The target was a GNAT family acetyltransferase from Pseudomonadota.

Target sequence: MLQRTPLATEAMYLMMRRVFADMGYRRYEWKCDALNAPSRAAATRLGFQFEGIFRQALVYKGRNRDTAWFSIIDAEWPALQTAFEKWLAPENFDKDGQQIRRLADFR

Starting nanobody, numbered sequentially along the chain: QVQLQESGGGLVQPGGSLRLSCAASGFTVGSNFMYWVRQAPEKGLEWVSTIQDDQELTYYKDSVKGRFTVSRDNAKNTLYLQMNSLKPEDAAQYYCATPFDDDDELLDYRGQGTQVTVSS

Computed backbone of the complex, before any changes:
Amino acid sequence: MLQRTPLATEAMYLMMRRVFADMGYRRYEWKCDALNAPSRAAATRLGFQFEGIFRQALVYKGRNRDTAWFSIIDAEWPALQTAFEKWLAPENFDKDGQQIRRLADFR
Amino acid sequence: QVQLQESGGGLVQPGGSLRLSCAASGFTVGSNFMYWVRQAPEKGLEWVSTIQDDQELTYYKDSVKGRFTVSRDNAKNTLYLQMNSLKPEDAAQYYCATPFDDDDELLDYRGQGTQVTVSS
Repeated sequence: MLQRTPLATEAMYLMMRRVFADMGYRRYEWKCDALNAPSRAAATRLGFQFEGIFRQALVYKGRNRDTAWFSIIDAEWPALQTAFEKWLAPENFDKDGQQIRRLADFR
Repeated sequence: QVQLQESGGGLVQPGGSLRLSCAASGFTVGSNFMYWVRQAPEKGLEWVSTIQDDQELTYYKDSVKGRFTVSRDNAKNTLYLQMNSLKPEDAAQYYCATPFDDDDELLDYRGQGTQVTVSS
């Protein structure tokens, strides 16, 4: 059964919380094919900041591939953590399980 | 439409191995940030592993590092989780998920999950 759920966003939050709060990382990176618009949109939604395009960063299936790079740094994490926790709170979901406010609206 | 279907769970003894599969349709697994997560009865959701867009970046929860391997087969559009040296605490319903959306909403697509049981 296919469902829209906050599962992926919650999983990302749990991973970042452990990375920043428990493991003391100074930055966490997201990278993807520069042409992958859905992945770039997801990074932006989750609060990653765009850093740039590495041109012809690798060859994939016989073609050059550019890589888009994004990051979150430790100084940004406290505000992002608050936004994730508010977004994930039960009161942000209606009776059909749909978000009331978008994640970006808490930032 | 995005669809994810997990399979490969089952009953194993401690120290055993399982390989979970996540068959995807409606998007390309190799082009997406993918997660494995698990949920045991009476416990919250727990992140297990992540594989990023370019297959070179994999991440693991500390308690599974060295025992679990996430991978994908782009020709079959399938994500895998190889689980070795299984422990009773690994027993859970396992899900794959992807964190992107085509209309700026939360991307929450997941399958129904597959049960892993480790009997001691």

All structures and binding effects here were computed, and would need experiments to confirm them.

## Variant 1: position 106

The first substitution was L to Q at position 106 in CDR3, where leucine lay against target P6, R45 and W87. Predicted affinity fell, and the starting design remained the current lead. The variant could not be placed reliably, perhaps because a polar amide suited this largely nonpolar patch poorly.

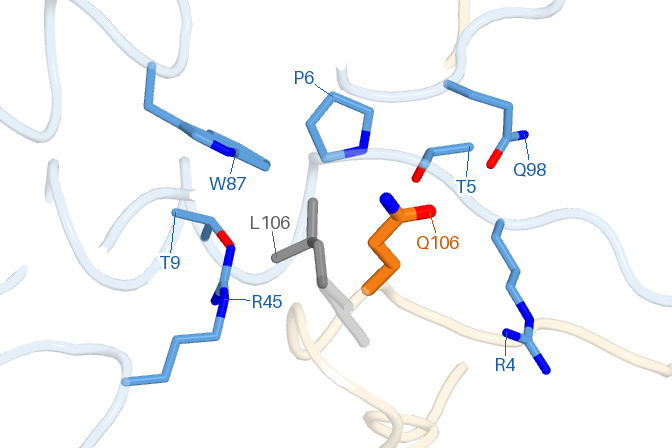
L (gray) to Q (orange) at position 106, with target P6, R45 and W87 (blue). Throughout, dashed lines are the polar contacts of just the one model drawn; the text follows the consensus of the predictions, so the two can differ.

## Variant 2: position 54

D to G at position 54 removed a CDR2 salt bridge to target K31. The change was predicted to be neutral and was not kept. Glycine only grazed K31, but the binder shifted, and new CDR3 contacts with target A41, A42 and Q99 may have compensated.

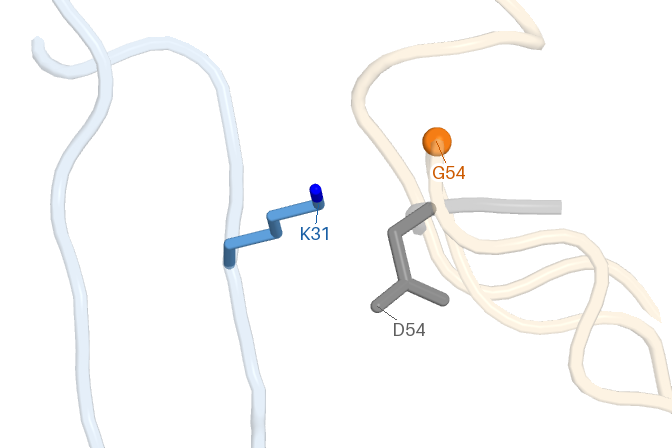
D to G at position 54 beside target K31, with the old binder overlaid on the new pose.

## Variant 3: positions 33, 35 and 99

This variant combined F to L at position 33, Y to R at 35 and P to R at 99. F33 had touched target M12 and W30, Y35 had covered A8, A11 and M12, and P99 had skimmed A8 and W30. The set was predicted to be deleterious. No dependable pose emerged, possibly because the arginines brought charge onto a hydrophobic surface.

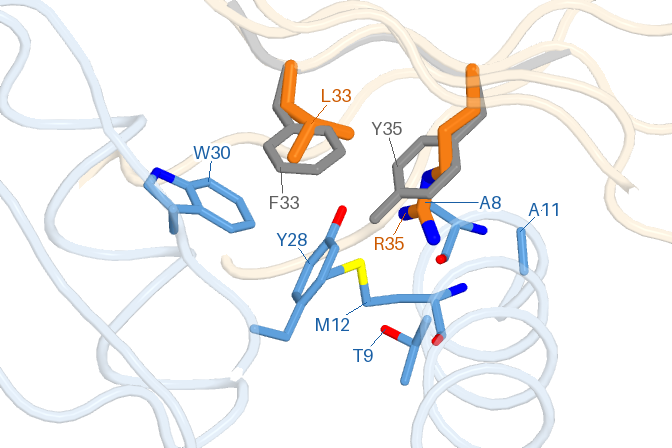
Y to R at position 35 and F to L at 33, overlaid on the earlier pose near target A8, M12 and W30.

## Variant 4: positions 57 and 108

L to D at position 57 came with D to N at 108. L57 had rested on target K31, and D108 on T5 and P6. Predicted affinity rose, making this the current lead. D57 formed a salt bridge with target K31, while N108 hydrogen-bonded to the T5 backbone. Either new polar interaction could explain the gain.

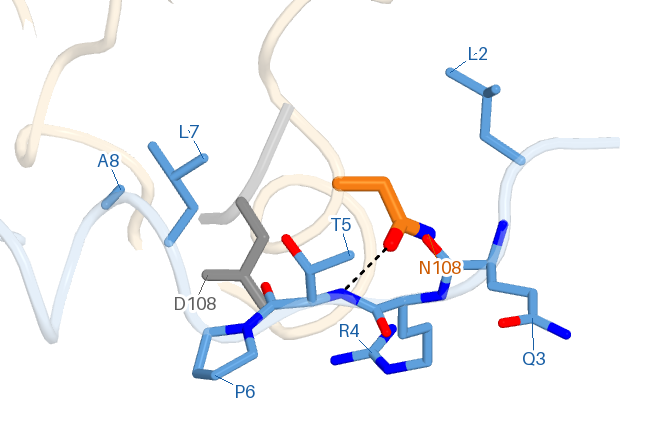
D to N at position 108, with target T5 and P6.

## Variant 5: positions 52 and 108

Q to M at position 52 was paired with N to D at 108. Both old residues had hydrogen-bonded to target backbone, Q52 at E29 and K31, and N108 at T5. Predicted affinity fell sharply. The binding mode became uncertain, plausibly because neither new side chain could donate a hydrogen bond.

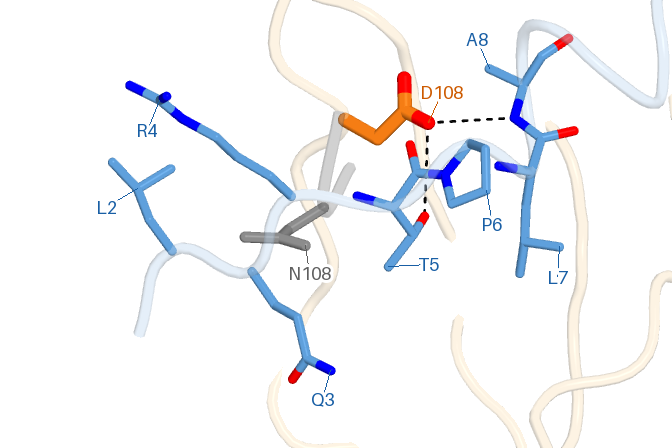
N to D at position 108, with target R4, T5 and P6.

## Variant 6: positions 100 and 108

The substitutions were F to Y at position 100, which contacted target P38, and N to Y at 108, which bonded to the target's T5 backbone. Together they were predicted to be deleterious. Y100 still met P38, while Y108 lay against target Q3, L7 and A8 and paired with the Q3 backbone. Losing the T5 bond and some framework contacts may have outweighed the new packing.

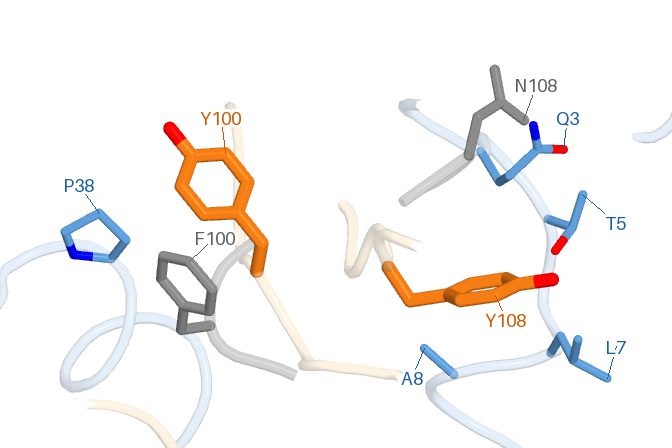
N to Y at position 108 and F to Y at 100 near target Q3 and P38, with the old binder overlaid on the new pose.

## Variant 7: positions 52 and 101

Q to Y at position 52 accompanied D to F at 101. Q52 had bonded to the backbone of target E29 and K31, whereas D101 had scarcely reached A42 and R45. Predicted affinity fell. Modelling gave no trustworthy complex; tyrosine may have been too bulky beside the target strand.

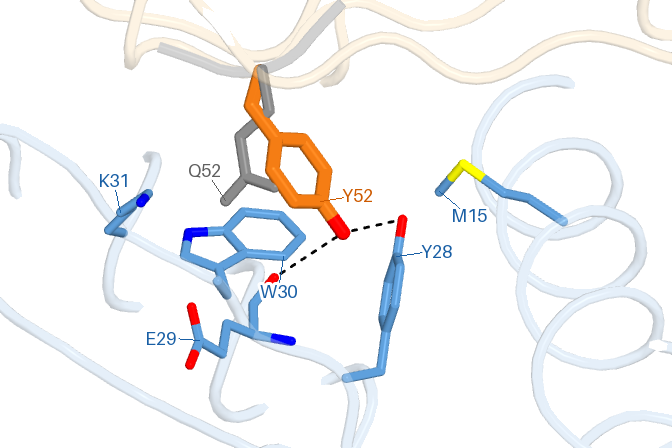
Q to Y at position 52, with target E29, W30 and K31.

## Variant 8: positions 53 and 97

D to Q at position 53 removed a salt bridge to target R65, and A to L at 97 enlarged a residue touching target A8. Predicted affinity was essentially unchanged, so the current lead stood. Q53 settled against target K31, and L97 against L7 and A8. Binder Y35 and V37 lost contacts in that area, suggesting that packing was merely redistributed.

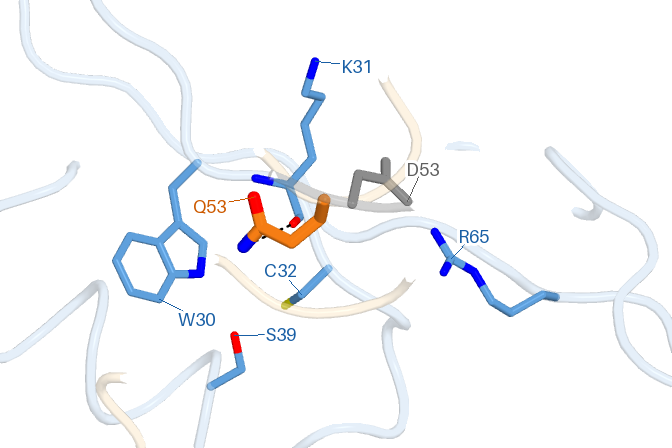
D to Q at position 53, with target K31 and R65.

## Variant 9: positions 32 and 52

Next came N to S at position 32 and Q to V at 52. N32 had hydrogen-bonded to target N36, and Q52 to the E29 and K31 backbone. The pair was predicted to be strongly deleterious. No reliable placement was found, and the shorter side chains may have been unable to replace those bonds.

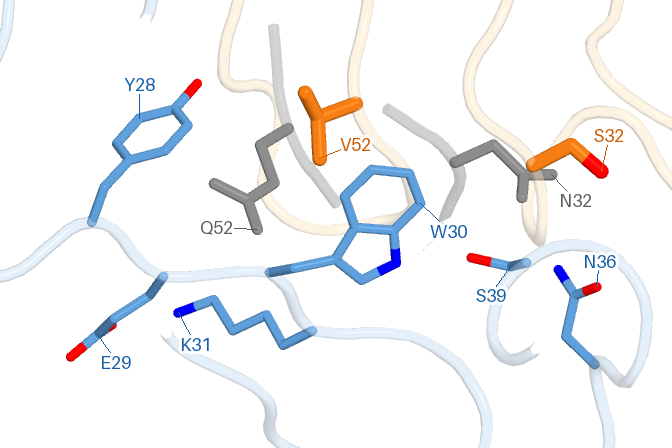
Q to V at position 52 and N to S at 32, with target E29, K31 and N36.

## Variant 10: positions 33, 99 and 108

This variant carried F to L at position 33, P to A at 99 and N to D at 108. F33 had contacted target M12, M15, Y28 and W30, P99 had touched W30, and N108 had bonded to the T5 backbone. A large fall in predicted affinity followed. Without a credible pose the cause was unclear, though reduced packing around W30 and loss of the amide were both candidates.

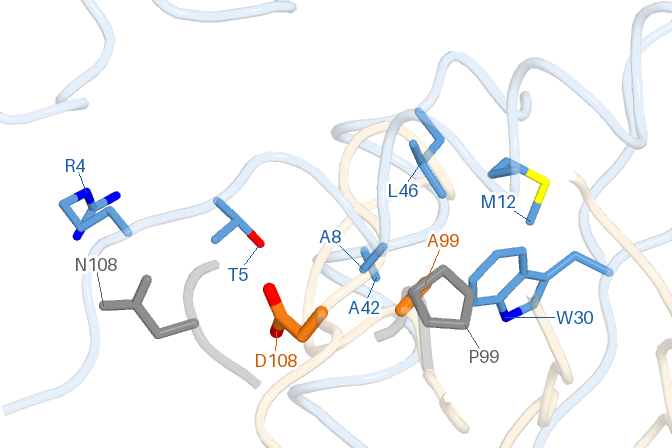
N to D at position 108 and P to A at 99, overlaid on the earlier pose near target T5 and W30.

## Variant 11: positions 52 and 108

Q to Y at position 52 and N to P at 108 replaced the amides bonded to target backbone at E29, K31 and T5. Predicted affinity fell steeply. The complex was poorly defined. Proline lacks a backbone NH and may have disrupted pairing with the target, adding to any crowding from tyrosine.

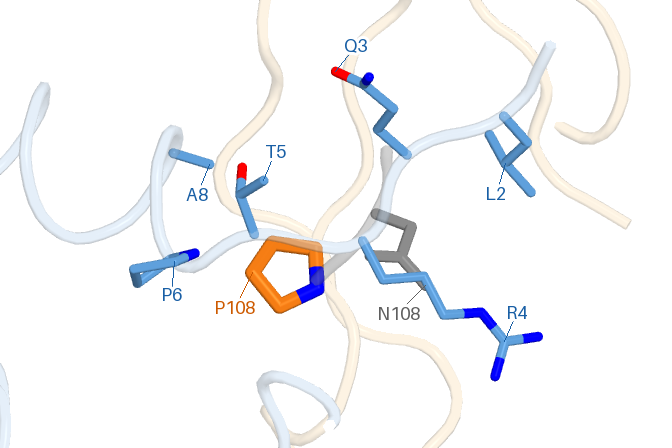
N to P at position 108, with target Q3, R4 and T5.

## Variant 12: position 31

S to D at position 31 altered a CDR1 residue in marginal contact with target C32, N36 and Y60. It was predicted to be beneficial and was carried forward. The D31 backbone hydrogen-bonded to target N36, and binder Q52 gained contact with target W30. These gains apparently outweighed the nearby negative charge of target D33.

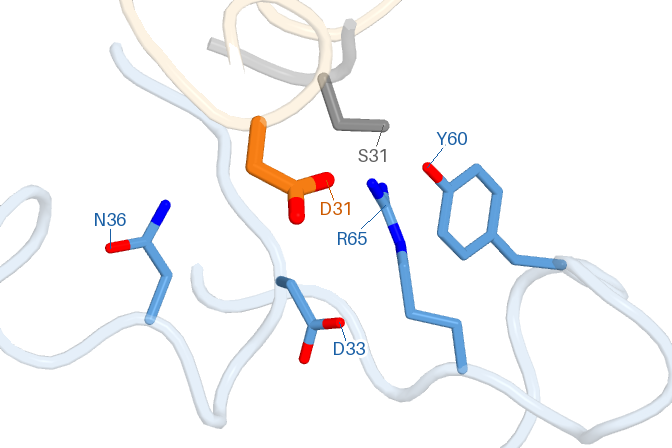
S to D at position 31, with target D33, N36 and R65.

## Variant 13: positions 53, 59 and 106

D to P at position 53, Y to L at 59 and L to F at 106 were made together. D53 had formed a salt bridge with target R65, Y59 had touched Y25 and Y28, and L106 had met R45. Predicted affinity rose, and all three entered the current lead. P53 only brushed target K31, L59 contacted M15 and Y28, and F106 reached P6, W87, F93 and Q99. Broader aromatic packing was a plausible contributor, though it was not tested alone.

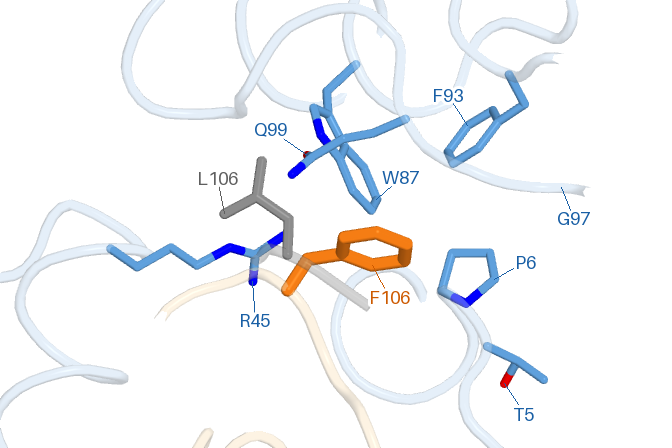
L to F at position 106, with target P6, W87 and F93.

## Variant 14: positions 54, 99 and 108

The changes were D to N at position 54, P to S at 99 and N to L at 108. D54 had paired with target R65, P99 had lain against W30 and L46, and N108 had hydrogen-bonded to T5 and T9. The combination was predicted to be highly deleterious. In a shifted pose, N54 and S99 hardly reached the target, while L108 touched target T5 and paired with the Q3 backbone. Lost charge pairing, packing and side-chain hydrogen bonds could each have contributed.

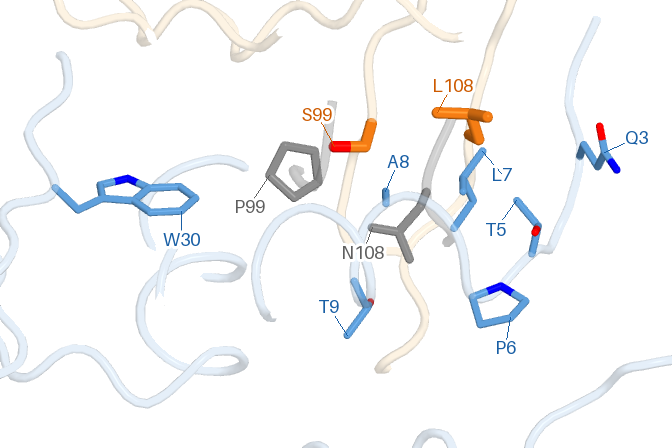
N to L at position 108 and P to S at 99, with target T5, T9 and W30.

## Variant 15: positions 33, 52 and 107

This variant combined F to L at position 33, Q to M at 52 and L to I at 107. F33 had covered target M12, M15, Y28 and W30, Q52 had bonded to Y28 and the E29 and K31 backbone, and L107 had touched R4. Predicted affinity rose greatly, and this became the current lead.

The binder shifted, with M52 now spanning target M12, M15, Y28 and W30. L33 retained M12 and W30, and I107 met target L2 and R4. The smaller leucine may have made room for methionine on this hydrophobic patch. Each had appeared separately in a variant predicted to be deleterious (3, 5 and 10), so their value probably depended on the accompanying residues.

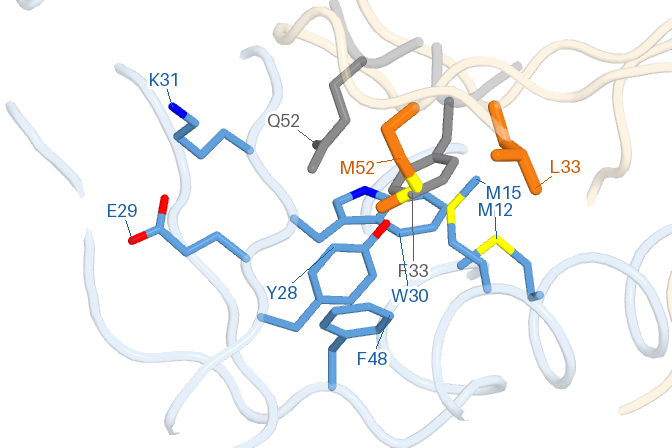
Q to M at position 52 and F to L at 33, with target M12, M15, Y28 and W30.

## Variant 16: positions 50, 102 and 108

T to I at position 50 joined D to Y at 102 and N to Y at 108. T50 had touched target M15, D102 had formed a salt bridge with R4, and N108 had bonded to the Q3 backbone. Predicted affinity fell. I50 moved onto target A11 and M12 and Y108 still bonded to Q3, but Y102 found no stable partner. The lost salt bridge may have mattered, as may binder M52 leaving target M15.

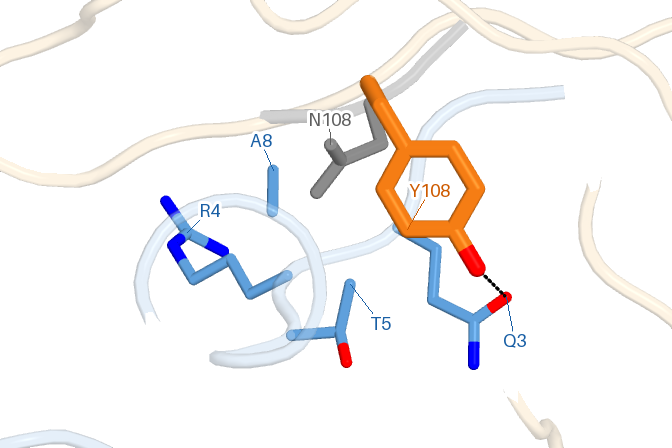
N to Y at position 108, with target Q3 and T5.

## Variant 17: positions 54, 106 and 108

Here the substitutions were D to G at position 54, F to L at 106 and N to D at 108. D54 had engaged target K31 and R65, F106 had sat among A8, T9, A42, R45 and L46, and N108 had bonded to the Q3 backbone. They were predicted to be severely deleterious. G54 made only a backbone bond to target K31, L106 lost T9 and L46, and D108 kept its backbone pairing with Q3 while bonding to T5. Poorer packing and the missing R65 salt bridge were likely costs, although no substitution was isolated.

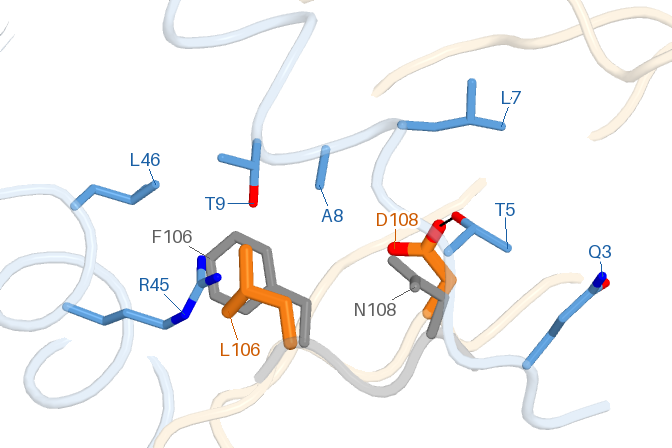
F to L at position 106 and N to D at 108, with target Q3, T9, R45 and L46.

## Variant 18: position 31

D to K at position 31 reversed the charge of a residue that contacted target C32, D33 and S39 and formed a salt bridge with R65. This alone made predicted affinity fall sharply. No convincing pose remained, consistent with repulsion from R65 or a poor fit for the longer side chain, despite the nearby acidic D33.

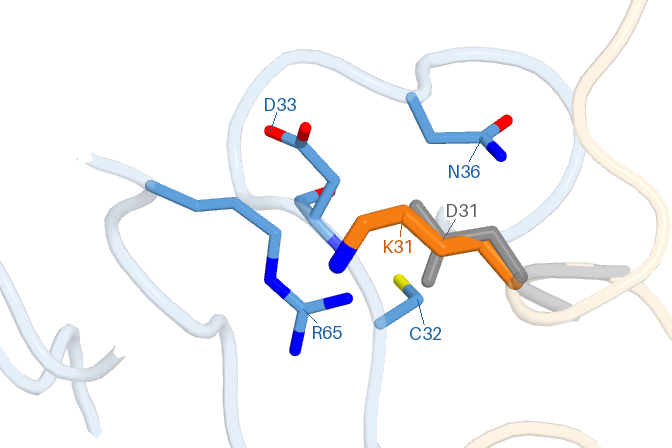
D to K at position 31, overlaid on the earlier pose near target D33 and R65.

## Variant 19: positions 33, 57 and 100

L to I at position 33 came with D to N at 57 and F to W at 100. L33 had touched target M12 and W30, D57 had engaged R18 and Y28, and F100 had rested on P38. The fall in predicted affinity was large. The new residues kept those partners, except that N57 lacked the salt bridge to R18. Binder D54 also lost its bridge to target R65, suggesting weaker charge pairing as a cause.

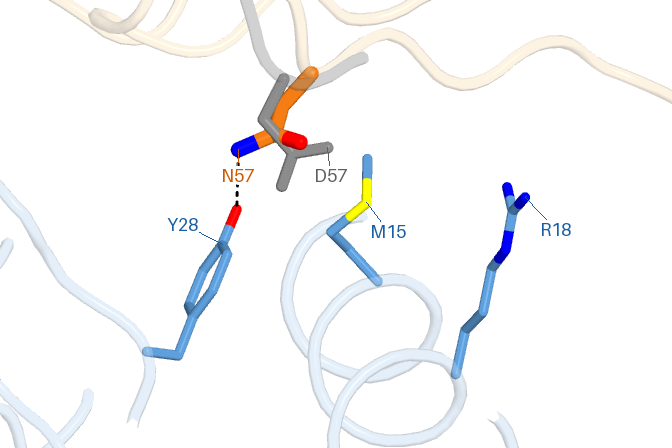
D to N at position 57, with target R18 and Y28.

## Final design and target preferences

Variant 15 was the best design, with predicted affinity far above the start. It carried the substitutions from variants 4, 12, 13 and 15: D31, L33, M52, P53, D57, L59, F106, I107 and N108.

Final sequence: QVQLQESGGGLVQPGGSLRLSCAASGFTVGDNLMYWVRQAPEKGLEWVSTIMPDQEDTLYKDSVKGRFTVSRDNAKNTLYLQMNSLKPEDAAQYYCATPFDDDDEFINYRGQGTQVTVSS

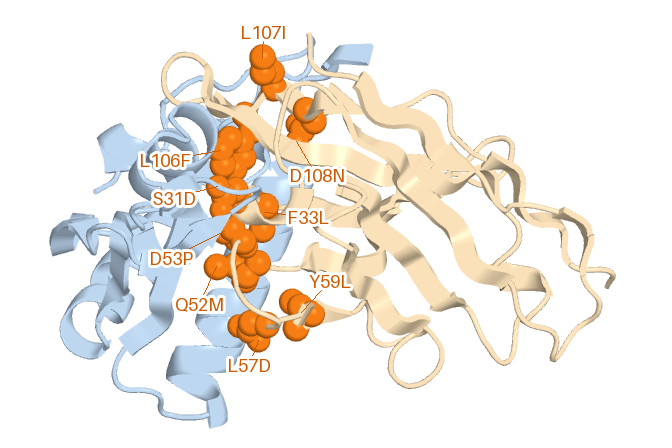
The final complex, with the target pale blue, the binder pale orange and the changed side chains as orange spheres.

The predictions favored nonpolar side chains at the center of the interface: binder L33, M52 and L59 over target M12, M15, Y28 and W30, and an aromatic F106 between the target helices bearing A8 and R45. Around these they favored acids facing target arginines, with binder D31 and D54 at R65, D57 at R18, and the acidic CDR3 stretch from 102 to 105 at R4, R45 and R102. At binder position 108 they favored a small amide able to hydrogen-bond to the target's N-terminal backbone.

The predictions argued against lysine at position 31 and against combinations that removed the final design's acids, put arginine at 35 and 99, or placed tyrosine or valine at 52. Polar glutamine at 106 was also disfavored, as was every variant that replaced N108. Most substitutions were tested in groups, so the clearest single-position evidence was for aspartate at 31 and a nonpolar residue at 106.